Biochemist: The target is the KEOPS complex Pcc1-like subunit from Methanobacteriaceae: MGIIEGVETELEMKFETQQDAEIVLRSVEPEIRTAPSERTSVNIDLSGNVLKIKIDAEDTTSLRASLNSYLRWVKLSYEVLELKKFVNRPSKN

The starting design is a 69-residue minibinder: SPEPMVPLRMRTRLRNKNGEVVEEVEVSPNMSLDKLVAVAEGGEEEESSEEAAELAELFEKLEELAENQ

Backbone model:
Amino acid sequence: MGIIEGVETELEMKFETQQDAEIVLRSVEPEIRTAPSERTSVNIDLSGNVLKIKIDAEDTTSLRASLNSYLRWVKLSYEVLELKKFVNRPSKN
Amino acid sequence: SPEPMVPLRMRTRLRNKNGEVVEEVEVSPNMSLDKLVAVAEGGEEEESSEEAAELAELFEKLEELAENQ
């Protein structure tokens, strides 16, 4: 059709609870603010327990790089969250 | 044991200079976040599911479009 001048990807992730989603959101949000990018824009939104990451880029190469980075960041944040839940499971007083 | 994170949906849209969406691809990965990361990075193991194959094709298509401009 025409020449492509913009690409966006939206990833939708459902967590077990809203609290889990909020923890991951707060872990990722500072990286958005401190990683200036002229070719990409990242927005993260939370609705209930569903986290949405939207990446807008000028080209697919920039999109791929940004998507890979945020996927790894979310994965790490989720793993830390799950590890803490596992460690803190044992018992109630 | 904890369940792995499985993203619900991934949607990619391509836009022309007028901001119009000229192509849209949507997949439901039905795979763990670990596997999604591996597919996105191109670190292919043997394709083990149709969903992994669909994601790999999407990323390949995006690369082709970037080269053709």

Where does it sit?

Structural biologist: Its first strand pairs, backbone to backbone, with the target's acidic strand from E5 to E12. Its helices lie against the target's helical face, which offers hydrophobic L67 and L71 among basic R64, R72 and K75. All structures and binding effects here come from computation, not measurement.

Biochemist: The first trial changes the binder from L to M at position 36, V to W at position 37 and Q to I at position 69. What happens?

Structural biologist: Computed binding goes down. In the binder's first helix, M36 only grazes target L71, where leucine rested firmly, while W37 spans L71 and R72. Binder E41 loses its salt bridge to R72, perhaps disturbed by the bulky ring. The starting design remains the parent sequence.

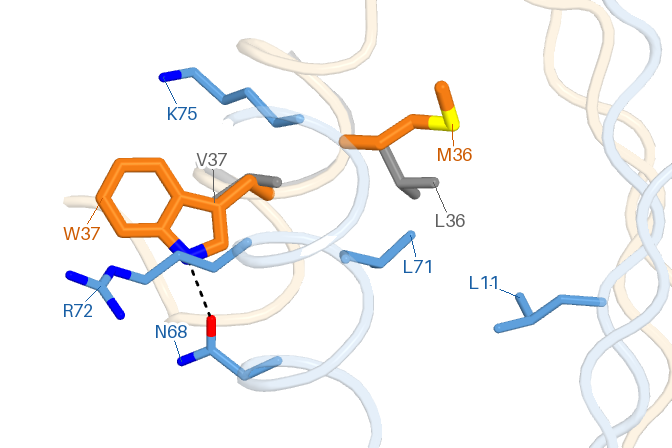
V to W at position 37 and L to M at position 36 near target L71 and R72, with old side chains gray, new ones orange and target residues blue. Each close-up shows one of several predicted models, with close polar atoms joined by dashes; the description keeps to bonds found in a majority of the models.

Biochemist: What about R to L at position 9 with E to K at position 41?

Structural biologist: Computed binding goes down, so neither is kept. Binder L9 preserves the strand pairing but cannot form arginine's salt bridge to target E12. K41 trades the bridge to target R72 for contact with N68, bringing positive charge to an already basic helix.

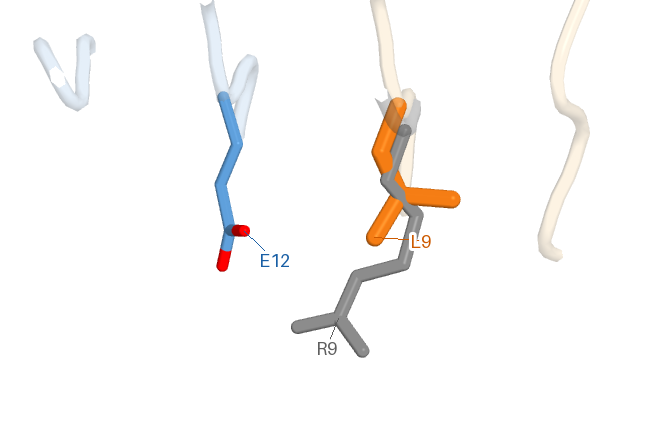
R to L at position 9, beside target E12.

Biochemist: And D to H at position 34 with E to N at position 41?

Structural biologist: That pair sends computed binding down and is discarded. The original acids formed salt bridges with target K75 and R72, which histidine and asparagine merely brush. Losing that charge pairing is a plausible cause.

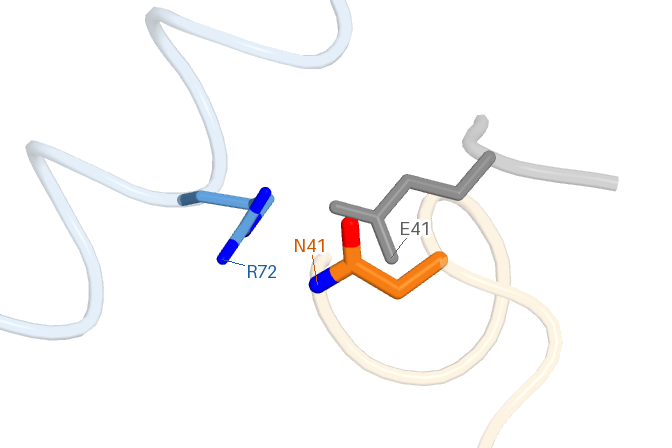
E to N at position 41 near target R72, with the old binder laid onto the new pose.

Biochemist: Next come N to D at position 16 and E to D at position 63.

Structural biologist: Computed binding goes up, and this becomes the parent sequence. Binder D16 only skims target I3 and E5, as asparagine did, and the shorter D63 retains the salt bridge to target R64. Binder V37 gains contact with target K75, but such modest differences leave the improvement largely unexplained.

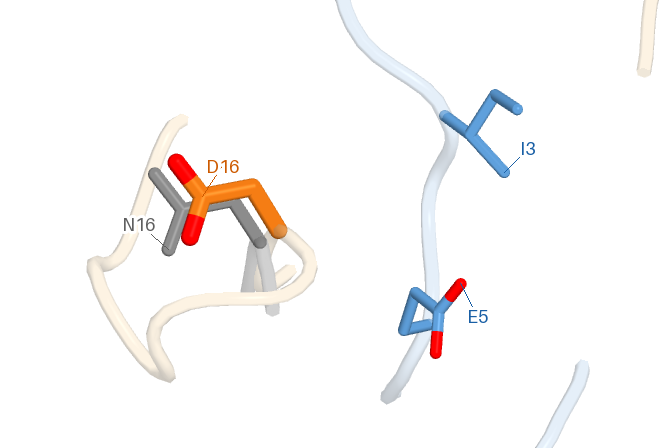
N to D at position 16, near target I3 and E5.

Biochemist: How do T to D at position 12 and A to V at position 40 fare?

Structural biologist: Computed binding goes down, and the parent sequence stays. Binder D12 still hydrogen-bonds to target T9. V40 presses against target R64 and L67, but alanine's backbone hydrogen bond to R64 is gone. A branched side chain may be too bulky there.

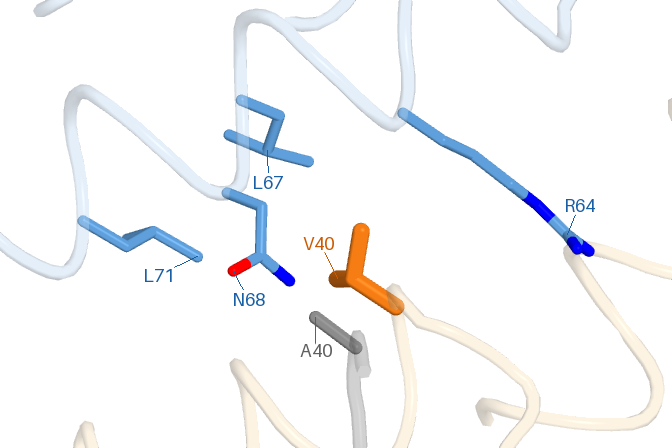
A to V at position 40, among target R64, L67, N68 and L71.

Biochemist: Now E to L at position 3, L to I at position 8 and L to A at position 36?

Structural biologist: With these, computed binding goes up, and all are carried forward. In the binder's opening loop, L3 exchanges a backbone hydrogen bond to target Y78 for nonpolar contact along Y78, E79 and E82. Removing an acid near those glutamates may help. I8 and A36 both touch the target less than their predecessors, though no replacement is tested alone.

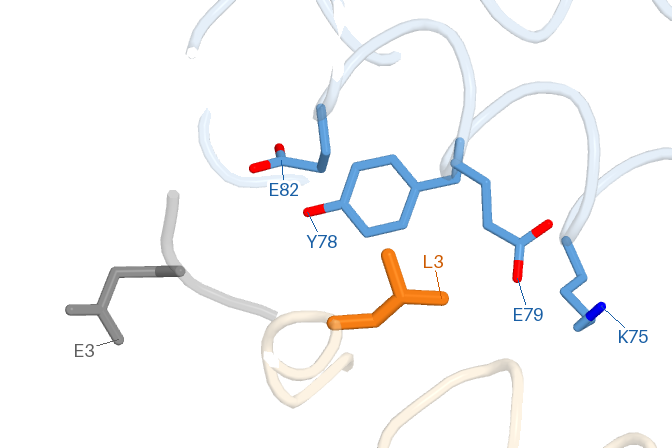
E to L at position 3 near target Y78, E79 and E82, with the old binder laid onto the new pose.

Biochemist: What follows from I to L at position 8 and E to R at position 41?

Structural biologist: Computed binding goes down, so both are dropped. Binder L8 settles against target M13, but R41 has no lasting contact. As with lysine and asparagine, the salt bridge to target R72 disappears, suggesting that this position needs its acid.

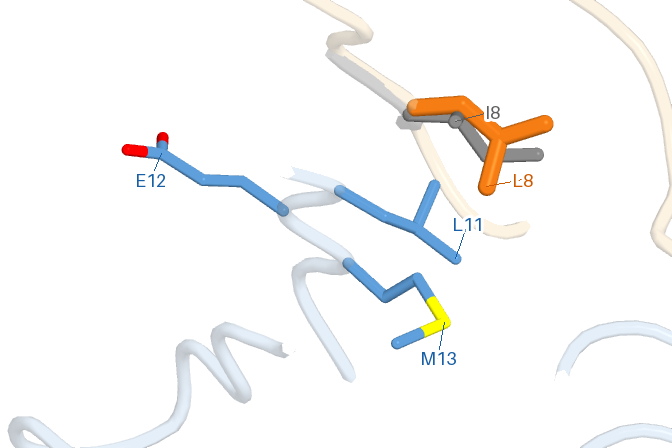
I to L at position 8, beside target L11, E12 and M13.

Biochemist: Take V to I at position 6 with L to A at position 62.

Structural biologist: Computed binding goes down, leaving the parent sequence in place. Binder position 6 shifts from target M13 to F15 and Y78. In the second helix, alanine cannot fill leucine's place against target L63 and R64, and binder A40 and D63 lose their bonds to R64. That helix probably sits less snugly.

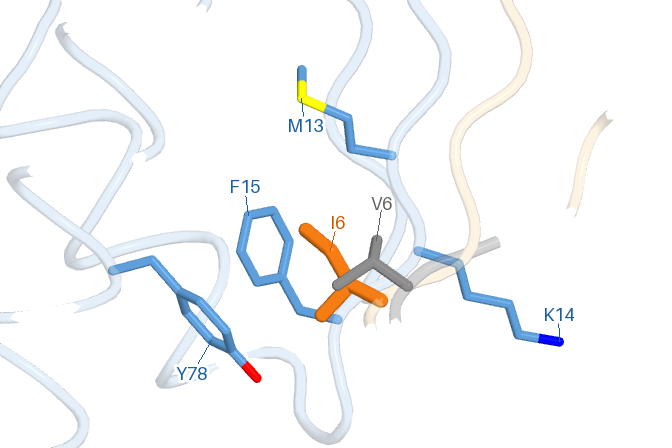
V to I at position 6, near target M13, F15 and Y78.

Biochemist: And K to A at position 17 with F to M at position 59?

Structural biologist: Here computed binding goes down, and neither is retained. Binder A17 still meets target E5, and M59 still meets R64 and L67, so the contacts explain little. Lysine's charge near E5 or phenylalanine's broad ring could be missed.

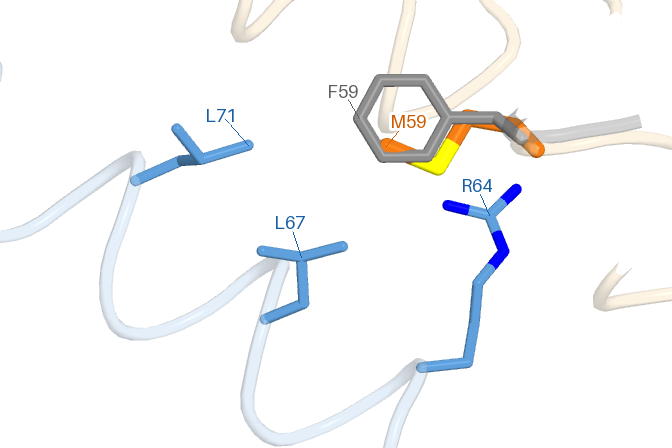
F to M at position 59, beside target R64, L67 and L71.

Biochemist: What of I to R at position 8, R to K at position 15 and D to N at position 16?

Structural biologist: Computed binding goes down sharply, and the set is rejected. Binder R8 gains backbone pairing and a salt bridge with target E12, K15 keeps the bridge to E8, and N16 remains peripheral. However, binder L3 loses target E79 and E82, and P4 loses Y78. The shifted loop may cost more than the new bonds repay.

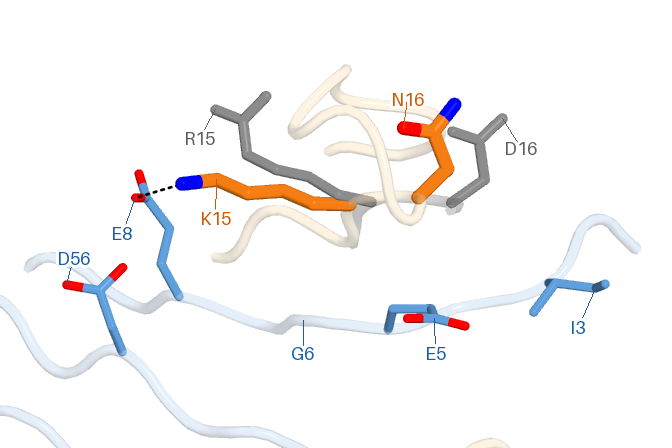
R to K at position 15 and D to N at position 16, near target I3, E5, G6 and E8.

Biochemist: The next trial has R to F at position 9, R to M at position 13 and L to E at position 14.

Structural biologist: Computed binding goes up, giving a new parent sequence. Binder F9 and M13 keep their backbone bonds and lie against target E12 and E8, although the salt bridge to E12 is lost. Glutamate's carbon stem can support nonpolar contact, which may suit them. E14 retains target I4 but loses V7. Farther away, binder Q69 gains a hydrogen bond to the backbone of target E58.

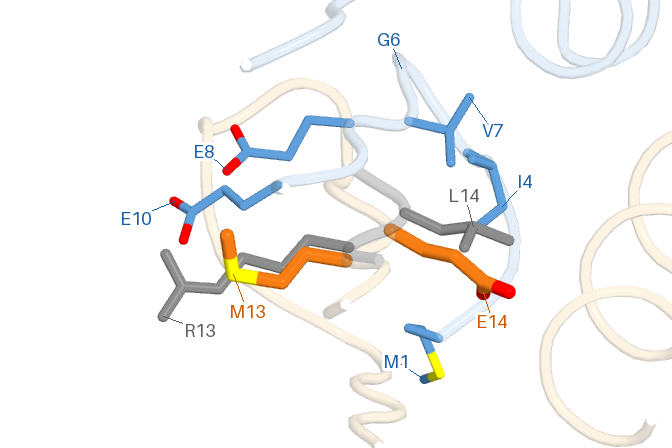
R to M at position 13 and L to E at position 14, near target I4, V7, E8 and E10.

Biochemist: How about L to Y at position 3 and F to L at position 59?

Structural biologist: Computed binding goes down a long way, so neither survives. Binder Y3 hydrogen-bonds to target E79 and reaches K75, but leaves E82. L59 retains only target R64, whereas phenylalanine also covered L67 and L71. Uncovering that hydrophobic patch is a likely cost.

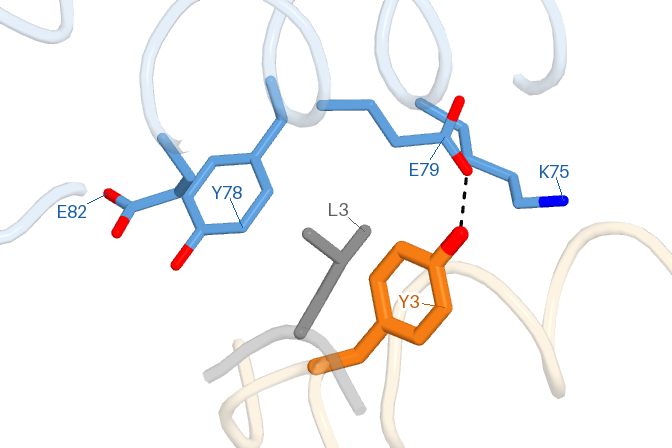
L to Y at position 3, among target K75, Y78, E79 and E82.

Biochemist: And V to I at position 37 with A to V at position 40?

Structural biologist: Computed binding goes down steeply, and the parent sequence is unchanged. Binder I37 meets target L71 and K75 just as valine did. V40 touches target N68 and again forfeits the backbone bond to R64, consistent with limited room between the helices.

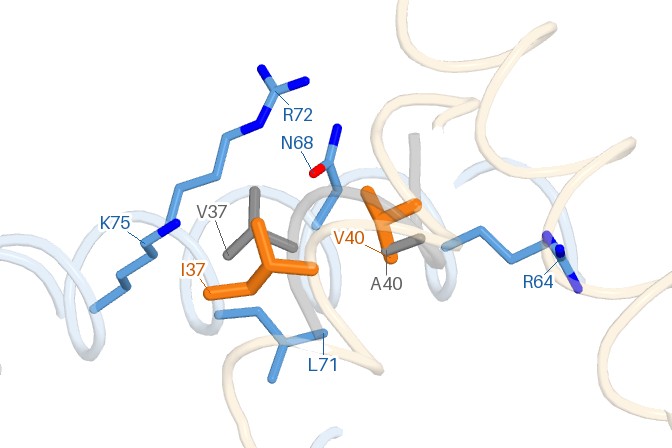
V to I at position 37 and A to V at position 40, near target R64, N68, L71 and K75.

Biochemist: What comes of M to I at position 10 and Q to Y at position 69?

Structural biologist: Computed binding goes down by a wide margin, and both are discarded. Binder I10 touches target L11 instead of T9 and L67. At the binder's tip, glutamine hydrogen-bonded to target E58 and T60, while tyrosine finds no stable partner. Either loss could matter.

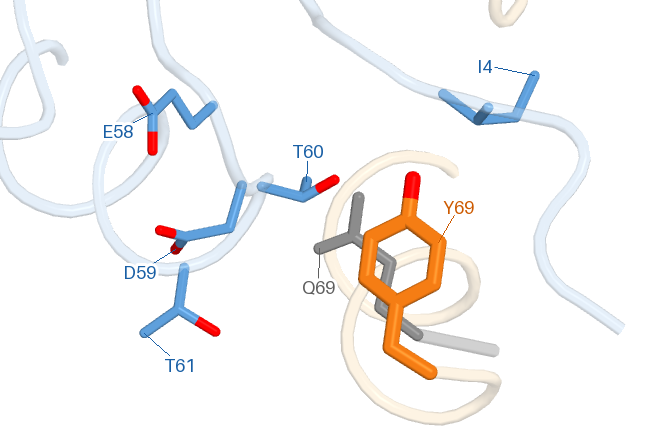
Q to Y at position 69, near target E58, D59 and T60.

Biochemist: Consider F to H at position 9 with L to V at position 62.

Structural biologist: Again computed binding goes down sharply, and the parent sequence stands. Binder H9 keeps phenylalanine's contacts with target E12. The shorter V62 loses target L63, and binder Q69 loses its bonds to the backbone of E58 and T60. As with alanine, position 62 seems to need more reach.

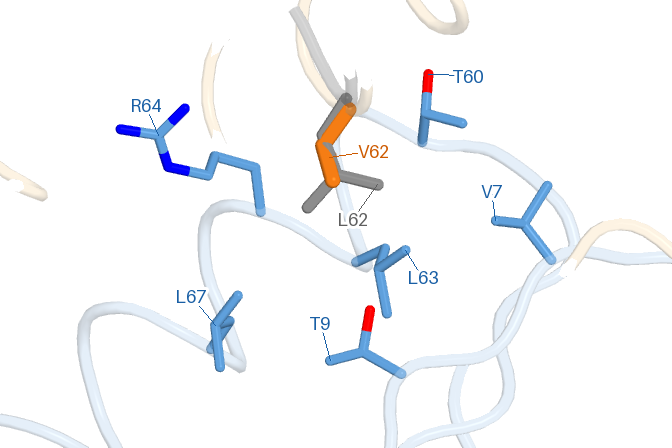
L to V at position 62, near target T60, L63 and R64.

Biochemist: What if F to H at position 9 comes with F to M at position 59?

Structural biologist: Computed binding goes down, though less severely, and these are dropped too. Binder H9 again preserves the pairing, while M59 holds target R64 and L67 but loses L71. Every design lacking F59 has fared worse, although always with another replacement present.

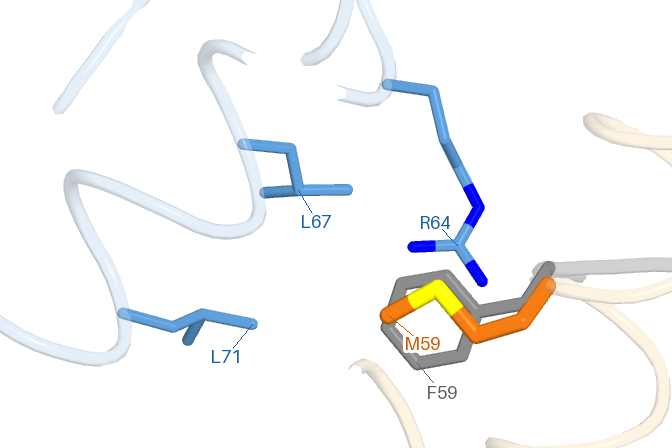
F to M at position 59, facing target R64, L67 and L71.

Biochemist: And V to I at position 6 with R to L at position 15?

Structural biologist: Computed binding goes up, and both are kept. Binder I6 stays on target M13 but leaves Y78. L15 gives up the salt bridge to target E8, keeps its backbone bonds to E5 and G6, and nestles against G6, where the absent side chain may leave room for leucine. I6 also appeared in a losing trial, so its contribution is uncertain.

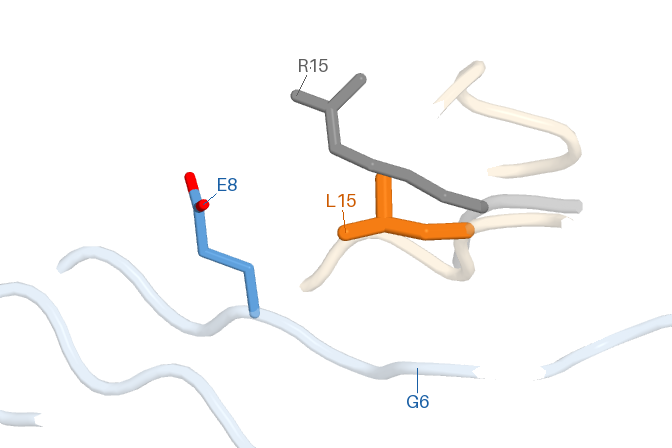
R to L at position 15, beside target G6 and E8.

Biochemist: Which design is best overall?

Structural biologist: That one, with computed binding far above the start and a confidently predicted interface: SPLPMIPIFMRTMELDKNGEVVEEVEVSPNMSLDKAVAVAEGGEEEESSEEAAELAELFEKLDELAENQ

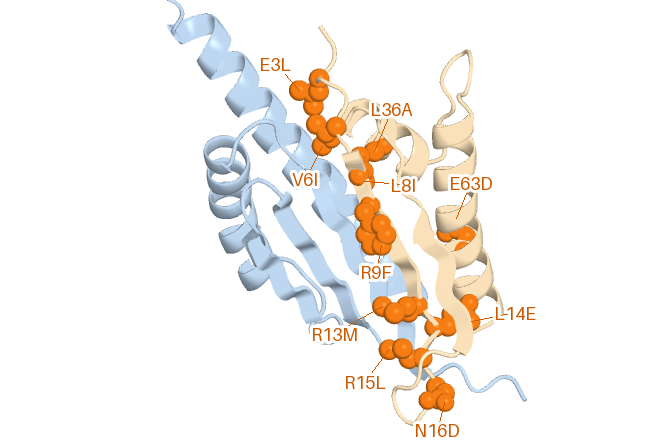
The final complex, with the target pale blue, the binder pale orange and side chains that differ from the start as orange spheres.

Biochemist: So what does this target want from a binder?

Structural biologist: The predictions favor a strand paired along target E5 to K14, with nonpolar side chains at binder positions 9, 13 and 15. Basic residues there appear dispensable, while binder R11 retains its salt bridge to target E10.

On the helical face, they favor hydrophobic cover from binder L3, M10, L33, V37, F59 and L62, spanning target L63, L67, L71 and Y78. Around that, binder E41 and D63 pair with target R72 and R64, small A40 bonds to R64 through its backbone, and Q69 hydrogen-bonds to E58 and T60.

They argue against neutral or positive residues at binder position 41, extra bulk at 37 and 40, smaller side chains at 59 and 62, and tyrosine at 3 or 69. Since replacements always came in groups, each preference remains an inference.